# Antibody substitutions against a putative adenylate kinase

The target was a putative adenylate kinase from Methanosarcina mazei: MLIGLTGTPGTGKTSVSKLLEKRRGWKVVYLNDLIKEEHLYSEVDEERDSVIADMELIRERLSGILEEEKGQHAEKAKVNGEEKENITIIESHLAHYITDIVIVLRAYPPELKKRLEKRGYSEEKINENAEAESIDLILAEAFEWCKKVFEVNTTGRTAEETLGDVEKIIDYILAGKENELQEYIPGSLDWIDSVP

The starting antibody Fv had a heavy chain (HC) and a light chain (LC), each numbered sequentially: VH: EVQLVQSGAEVKKPGASVKVSCKASGYTFTDYFIHWVRQAPGQGLEWIGEINAGNDRERYNQKFKGRATLTADTSTSTAYLELSSLRSEDTAVYYCARVGRYTPLDYWGQGTLVTVSS VL: DIVMTQSPDSLAVSLGERATINCKSSQSVLYSSHNKNYLAWYQQKPGQPPKLLIYWASTRESGVPDRFSGSGSGTDFTLTISSLQAEDVAVYYCQQYYSLRTFGQGTKVEIK

The predicted pose of the binder on its target:
């Protein structure tokens, strides 16, 4: 089972993913790192200090990773004699481009700005990402492209508190109880007035 | 083959309501958003709103908030636009359109003419 | 609201000649973290619904002829028809999908 953990840069995707990996032992693919390390991009945008991701290369590489995970999971399921879903988490602000089930991390745009300032982002990138968060850019894309979308507000919360929400969502999905996840239904946040 | 087939033309009086249907086929209806766009005679395109057919989640152009209601019936693969308190300036062709995976509005219905006249 | 403004409102072009349509947004529709411009172009022939031509400012939709190309970034965008054909007589619309959806007013292309 492939689950995306997406959100605007600065919403805590990486911190939560590392905690998930440590606590649950689930495979996490850090997509941005994979793109850079394996050259899954068509060009480098030096002005924005970024790369132009190649979605075809990314999908091909992920297919190979998923085939490896299927082999390992089938061996474990055979030994245990029960149905166990094998989970792979895709961590990236691009994850909703490639997954059908996605968890979107959100952060109040003024708090997001502070987080990005600590990371050394340029003023232009900080303002752009705060605007993107205020207009629900990534959430809206996830709604249009993904079959199942869950929203988690990280504002004023620790990575451990956010981890608890993400774990609950995944556990309910695994149990076939995702329809009971009323707390994480998207669309309750409206931050359009939080930026100029 | 993806198809969006809309209901027939409507003639209404000012103050009435209209409900336009959009029947989808050739794809999994619950996997895609349906958008509604209108075009007044001799005018450009105006976005009304969107609905996720799988969970009835909706967004509206602020101009239509309170007058437009988008719904979907998954059992018939049909999306609906209801527009209330009609005025003469609501005379237009109303289109439904699908958002594609990774693309904007990739398939469009044939359009439904709604005429509002006293 | 992001206002989309096209120019010209109409143009007449001889067969085989270049047609150029401009679209300007009231604010940037570029999200640099994705390196994508949230801009589409549609063609509407008389009596027909609109048809998607270009998305992400420059990506041609499947089945769209090579004579159609999109360019530009941020706030300024261009649709070019390199060699106008008879079947290209239509109204052309730009659309932003960065924040909700808004269309330009349209540009009518006719044969001179």
């Amino acid at each position: 089972m492939l689950i995306g953990l997406t959100g605007t840069p600065g919403t805590g995707k990486t911190s939560v993913s590392k905690l998930l990996e440590k606590r649950r032992g689930w495979k996490v693919v850090y997509l941005n790192d994979l793109i850079k390390e394996e050259h899954l991009y068509s060009e480098v945008d030096e002005e924005r200090d970024s790369v132009i991701a190649d979605m075809e290369l990314i999908r091909e590489r992920l297919s190979g990773i998923l085939e490896e995970e299927k082999g390992q999971h089938a061996e474990k399921a055979k030994v245990n004699g029960e149905e166990k879903e094998n989970i792979t988490i895709i961590e990236s602000h691009l994850a909703h481009y490639i997954t059908d089930i996605v968890i979107v991390l959100r952060a109040y745009p003024p708090e997001l700005k502070k987080r990005l300032e600590k990371r050394g982002y340029s003023e232009e990138k900080i303002n752009e990402n705060a605007e993107a968060e205020s207009i629900d850019l990534i959430l809206a894309e996830a709604f249009e492209w993904c079959k199942k979308v869950f929203e988690v507000n990280t504002t004023g919360r620790t990575a451990e508190e956010t981890l608890g929400d993400v774990e609950k969502i995944i556990d309910y999905i695994l149990a076939g109880k995702e329809n009971e996840l009323q707390e994480y239904i998207p669309g309750s946040l409206d931050w359009i007035d939080s930026v100029p | 083959e993806v198809q969006l087939v809309q209901s027939g033309a409507e003639v209404k009086k000012p103050g009435a309501s209209v409900k336009v249907s959009c029947k989808a086929s050739g794809y999994t209806f619950t996997d895609y958003f349906i958008h509604w766009v209108r075009q007044a005679p001799g005018q450009g395109l105006e976005w009304i709103g969107e609905i996720n057919a799988g969970n009835d989640r909706e967004r509206y152009n602020q101009k239509f908030k309170g007058r437009a209601t988008l719904t979907a019936d998954t059992s018939t693969s049909t999306a609906y636009l209801e527009l209330s308190s009609l005025r003469s300036e609501d005379t237009a062709v109303y289109y439904c359109a699908r958002v594609g995976r990774y693309t904007p509005l990739d398939y469009w219905g044939q359009g439904t003419l709604v005429t509002v006249s006293s | 609201d992001i206002v989309m403004t096209q120019s010209p409102d109409s143009l007449a072009v001889s067969l085989g000649e270049r047609a150029t349509i401009n679209c300007k947004s009231s604010q940037s529709v570029l999200y640099s973290s994705h390196n994508k411009n949230y801009l589409a172009w549609y063609q509407q022939k008389p009596g027909q619904p609109p048809k998607l031509l270009i998305y992400w400012a420059s990506t041609r939709e499947s089945g769209v002829p090579d004579r159609f190309s999109g360019s530009g970034s941020g706030t300024d965008f261009t649709l070019t028809i390199s060699s106008l054909q008879a079947e290209d007589v239509a109204v052309y619309y730009c659309q932003q999908y960065y924040s909700l959806r808004t269309f330009g007013q349209g540009t009518k292309v006719e044969i001179k």

All structures and effects on binding were computed predictions, not measurements.

## Arginines of the heavy-chain loops

Round 1 tested HC R101I in CDR-H3, where the arginine formed a salt bridge with target D100 and a hydrogen bond to the target W145 backbone. Per the model, binding moved far downward, and the starting design remained the baseline. The variant could not be placed reliably on the target. Isoleucine can make neither polar interaction, which probably contributed.

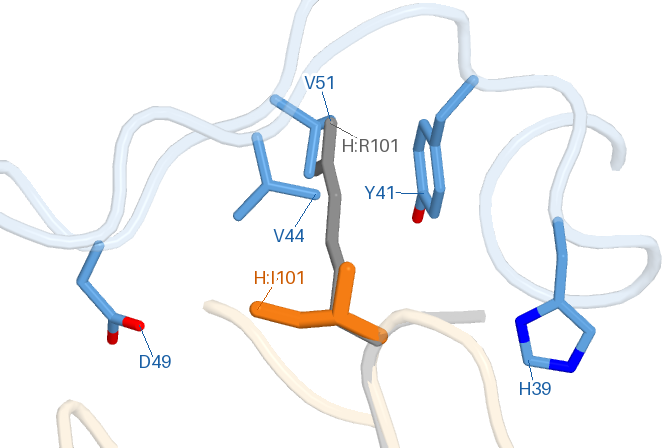
HC R101I with the old binder laid onto the new pose, showing the old side chain in gray, the new in orange, and target H39, Y41, V44, D49 and V51 in blue. Each close-up shows one of several predicted models, with close polar atoms joined by dashes; the description keeps to bonds found in a majority of the models.

Round 2 tested HC R59I in CDR-H2, replacing an arginine that only grazed target A140. In this variant, the predicted bond with the target was far weaker than in the baseline, so arginine stayed. Again no dependable pose emerged, and the one marginal contact did not explain so large a loss.

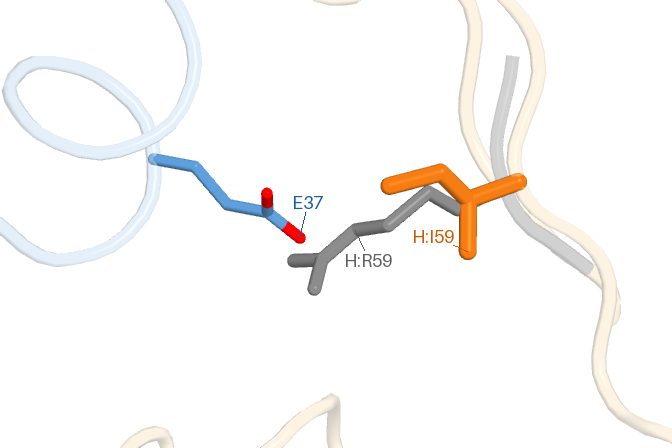
HC R59I with target E37, the old binder laid onto the new pose.

Round 3 tested HC R57D, also in CDR-H2, where the arginine lay against target F143. Introducing aspartate was predicted to lower binding, and it was dropped. It still touched target F143, while LC Y98 lost its hydrogen bond to target E131. A short, charged side chain was probably a poorer partner for the aromatic ring.

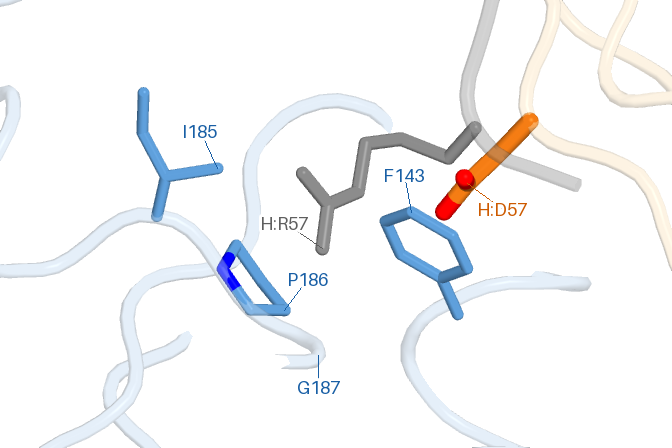
HC R57D with target F143, I185, P186 and G187.

Round 4 tested HC R57W, replacing the same arginine beside target F143. The substitution was annotated as affinity-enhancing in the prediction and entered the baseline. Tryptophan covered both A140 and F143 of the target, although HC H35 lost its hydrogen bond to target E144. The order of tryptophan, arginine and aspartate suggested that this helical patch rewarded a broad, largely nonpolar surface.

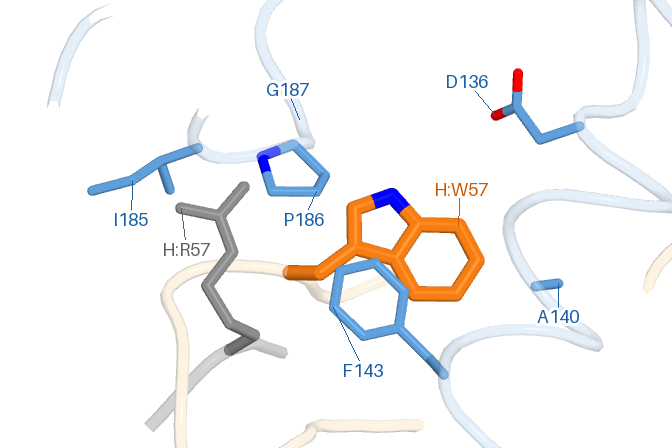
HC R57W with target D136, A140, F143 and I185.

## The heavy chain around target E144

Round 5 tested HC E50W in CDR-H2, where the glutamate had no consistent target contact. Following the substitution, the modelled complex was about equally stable, and the baseline was kept. Tryptophan only brushed target A140. HC H35 regained its bond to target E144, but HC R101 lost its links to target D100 and W145, so gains and losses may have cancelled.

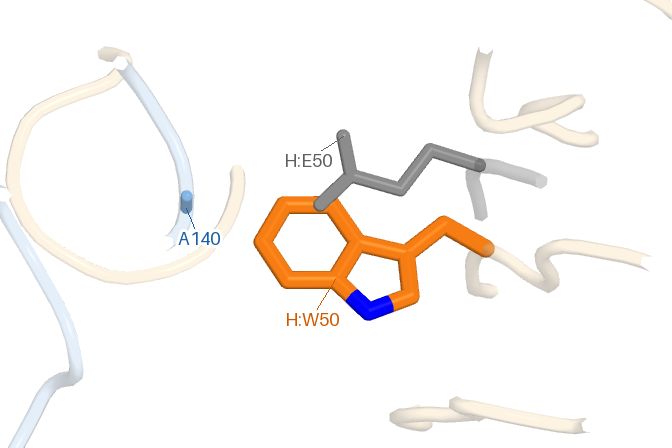
HC E50W with target A140.

Round 6 tested HC G100I, at a CDR-H3 glycine with no lasting target contact. Computed binding moved neither clearly up nor down, and glycine stayed. Although some packing appeared elsewhere, isoleucine did not engage the target either, which probably explained its lack of effect.

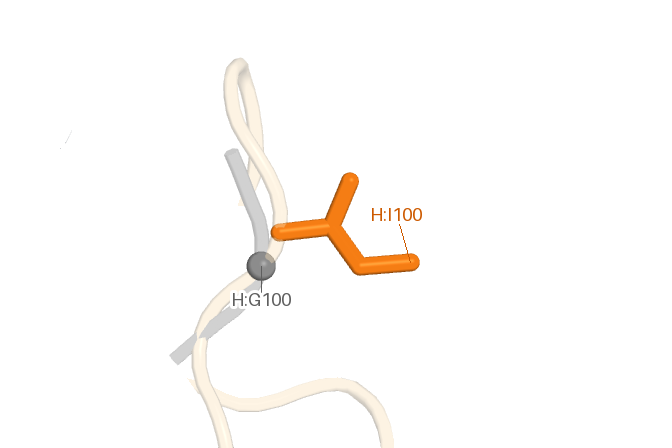
HC G100I, with no target residue near enough to draw.

Round 7 tested HC F33Q in CDR-H1, where the phenylalanine rested on target F143 and E144. In the glutamine variant, the predicted bond with the target was stronger, and this became the baseline. Glutamine touched only target E144. HC N55 gained hydrogen bonds to the backbone of target F143 and C146, while HC R101 lost its salt bridge. Removing the ring may have let neighboring CDR-H2 settle against the target backbone.

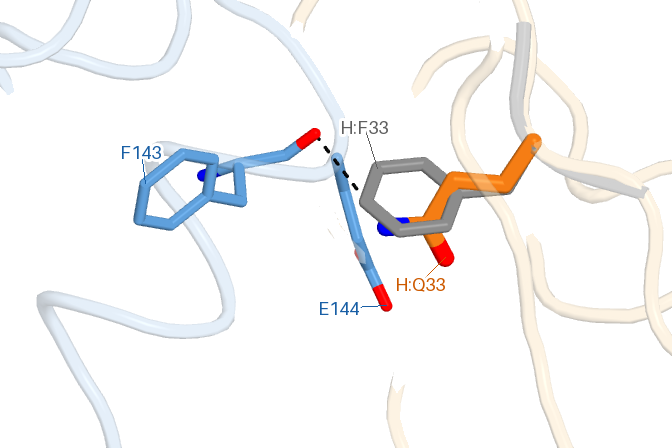
HC F33Q with target F143 and E144, the old binder laid onto the new pose.

## Contacts across the heavy and light loops

Round 8 tested HC Y102M + LC S99L. The CDR-H3 tyrosine had packed against target R59, Y97 and W145, hydrogen bonding to R59 and the Y97 backbone; the CDR-L3 serine had just reached target I135. Introducing the pair lowered predicted binding, and neither was kept. Methionine contacted target M55, Y97 and W145 without those hydrogen bonds, and leucine packed against target I135. HC N55 also lost its bonds to the target backbone. Lost polar contacts plausibly outweighed the added packing, though neither substitution was tested alone.

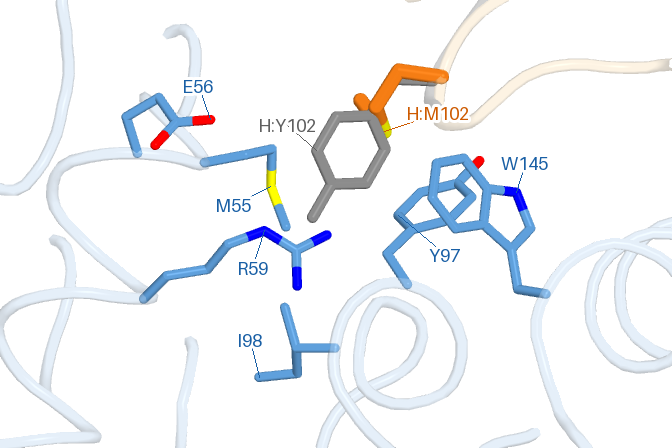
HC Y102M with target M55, R59, Y97 and W145.

Round 9 tested HC Q33N + LC Q27L. HC Q33 had touched target E144, and LC Q27, in CDR-L1, had hydrogen bonded to target E131. The pair was annotated as slightly affinity-reducing in the model and was set aside. Asparagine kept the E144 contact, but leucine made no steady contact, and HC N55 lost its backbone bonds. New hydrogen bonds from HC H35 and HC R101 may have softened these losses.

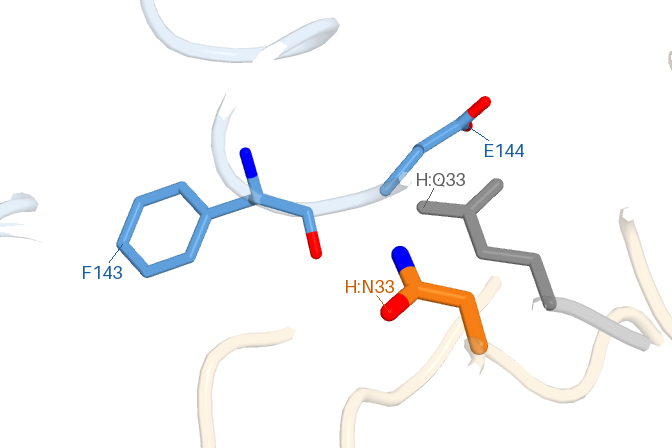
HC Q33N with target F143 and E144.

Round 10 tested HC Q33S + HC V99H. The glutamine had rested on target E144, which the CDR-H3 valine only skimmed. Following both substitutions, the predicted complex was about as stable as the baseline, which was retained. Serine hydrogen bonded to target E144 through both backbone and side chain, and histidine lay against target E144 and W145. Lost packing by HC N55 and HC W57 possibly offset these gains.

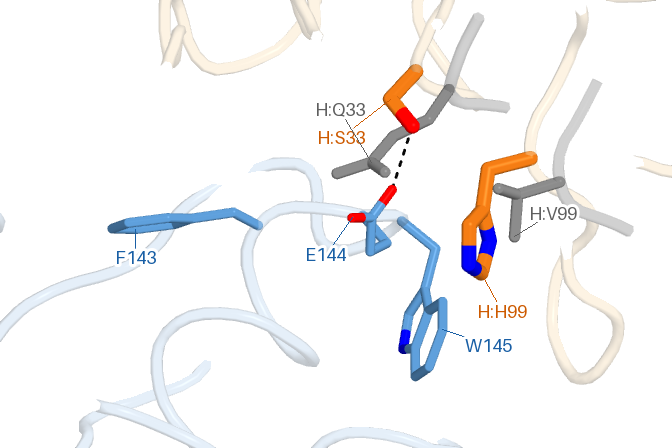
HC Q33S + HC V99H with target F143, E144 and W145.

Round 11 tested HC Q33A + LC N35V. The glutamine had contacted target E144, and the CDR-L1 asparagine had contacted target I52. Per the model, binding moved upward, and both substitutions joined the baseline. Alanine packed against target E144 and formed a backbone-to-backbone hydrogen bond with it, while HC H35 and HC N52 also bonded to that residue. Valine covered the target strand residues D45 and I52, though LC H34 lost a hydrogen bond to target Y97. Closer backbone approach, better nonpolar packing or both could have accounted for the gain.

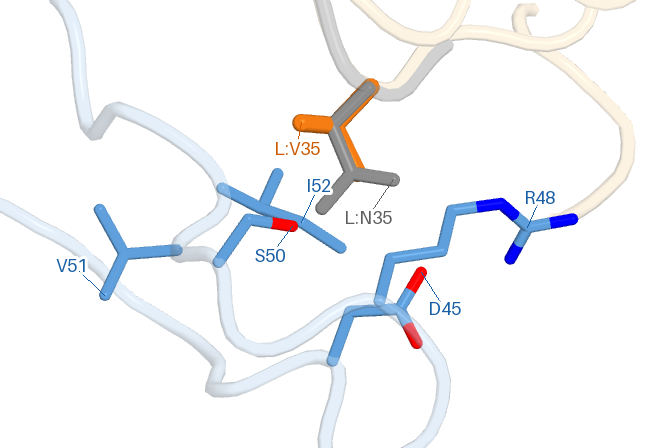
LC N35V with target D45, R48, S50, V51 and I52.

## CDR-H3, CDR-H2 and CDR-L3

Round 12 tested HC R101H. In this baseline, the arginine bonded to the backbone of target H96, Y97 and T99, formed a salt bridge with D100 and leaned on W145. In the histidine variant, predicted binding was about as strong, and arginine stayed. Histidine kept the W145 packing and hydrogen bonded to target R59 and the Y97 backbone. Set beside isoleucine, which was tested on an earlier baseline, this suggested that hydrogen bonding mattered more here than the salt bridge itself.

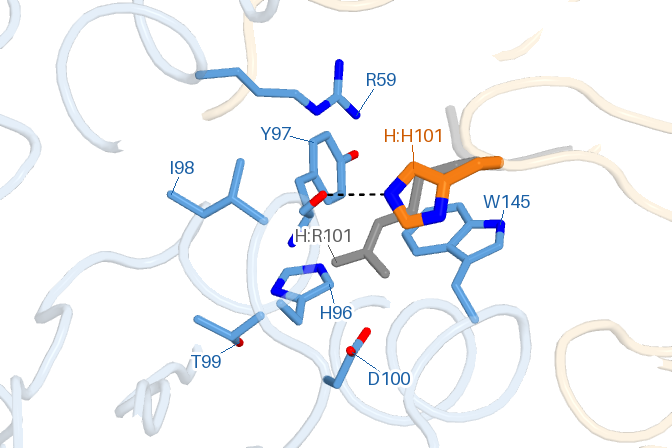
HC R101H with target R59, H96, Y97, T99, D100 and W145.

Round 13 tested HC N55W + HC V99K. The asparagine had touched target F143 and bonded to the F143 and C146 backbone, while the valine sat against target E144. Introducing the pair was predicted to lower binding, and it was discarded. Tryptophan kept the F143 contacts and spread over target K147, K148, V149 and P186, and lysine formed a salt bridge with target E144. However, the C146 bond disappeared, HC A33 lost its hold on target E144, and HC Y32 left target W145. The added bulk may have disturbed a close fit, but the two effects could not be separated.

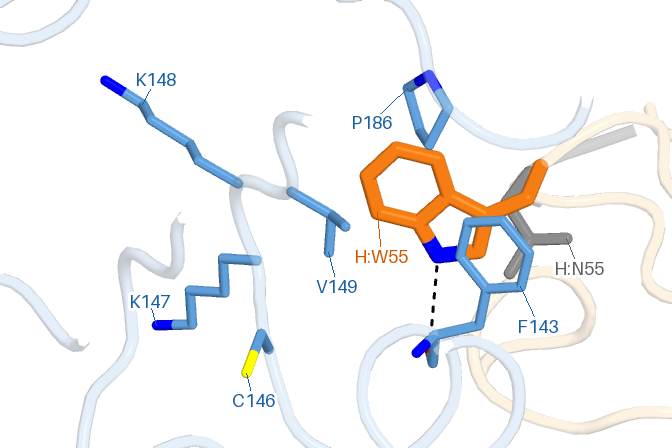
HC N55W with target F143, C146, K147, K148, V149 and P186, the old binder laid onto the new pose.

Round 14 tested LC Y98N in CDR-L3, where the tyrosine hydrogen bonded to target E131 and packed against E131, I135 and L137. Following the substitution, the modelled complex was less stable, so tyrosine stayed. Asparagine scarcely reached target I135 and L137, and LC Q27 also lost its bond to target E131. It was probably too short and polar to cover this partly hydrophobic surface.

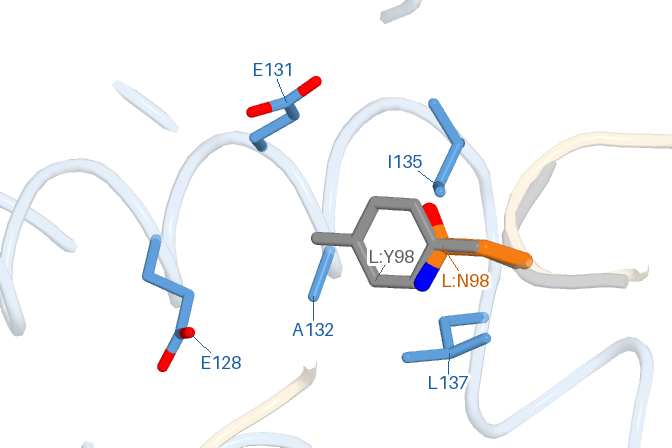
LC Y98N with target E128, E131, A132, I135 and L137.

## The whole interface

The best design came from round 11 and was predicted to bind far better than the start. It carried HC F33A + HC R57W + LC N35V: VH: EVQLVQSGAEVKKPGASVKVSCKASGYTFTDYAIHWVRQAPGQGLEWIGEINAGNDWERYNQKFKGRATLTADTSTSTAYLELSSLRSEDTAVYYCARVGRYTPLDYWGQGTLVTVSS VL: DIVMTQSPDSLAVSLGERATINCKSSQSVLYSSHVKNYLAWYQQKPGQPPKLLIYWASTRESGVPDRFSGSGSGTDFTLTISSLQAEDVAVYYCQQYYSLRTFGQGTKVEIK

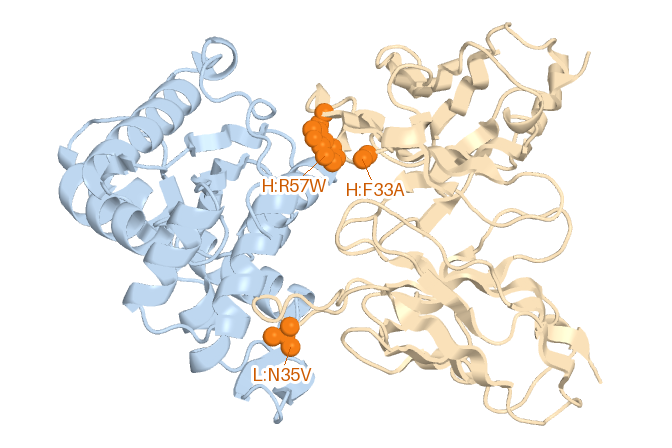
The final complex, with the target in pale blue, the binder in pale orange and side chains that differ from the start as orange spheres.

Around target A140, F143 and E144, the predictions favored a large aromatic at HC 57 and a residue smaller than phenylalanine at HC 33. Alanine there did best, in combination with valine at LC 35 against target I52. They also favored a hydrogen-bonding arginine or histidine at HC 101, tyrosine at LC 98 across target E131, I135 and L137, and arginine at HC 59, for reasons the contacts left unclear. Paired substitutions gave less direct support for keeping the hydrogen bonds of HC Y102, HC N55 and LC Q27.

The predictions argued against isoleucine at HC 59 or HC 101, aspartate at HC 57, a short polar residue at LC 98, and combined bulk at HC 55 and HC 99. Larger side chains at HC 50 and HC 100, which made little or no target contact, brought no predicted gain.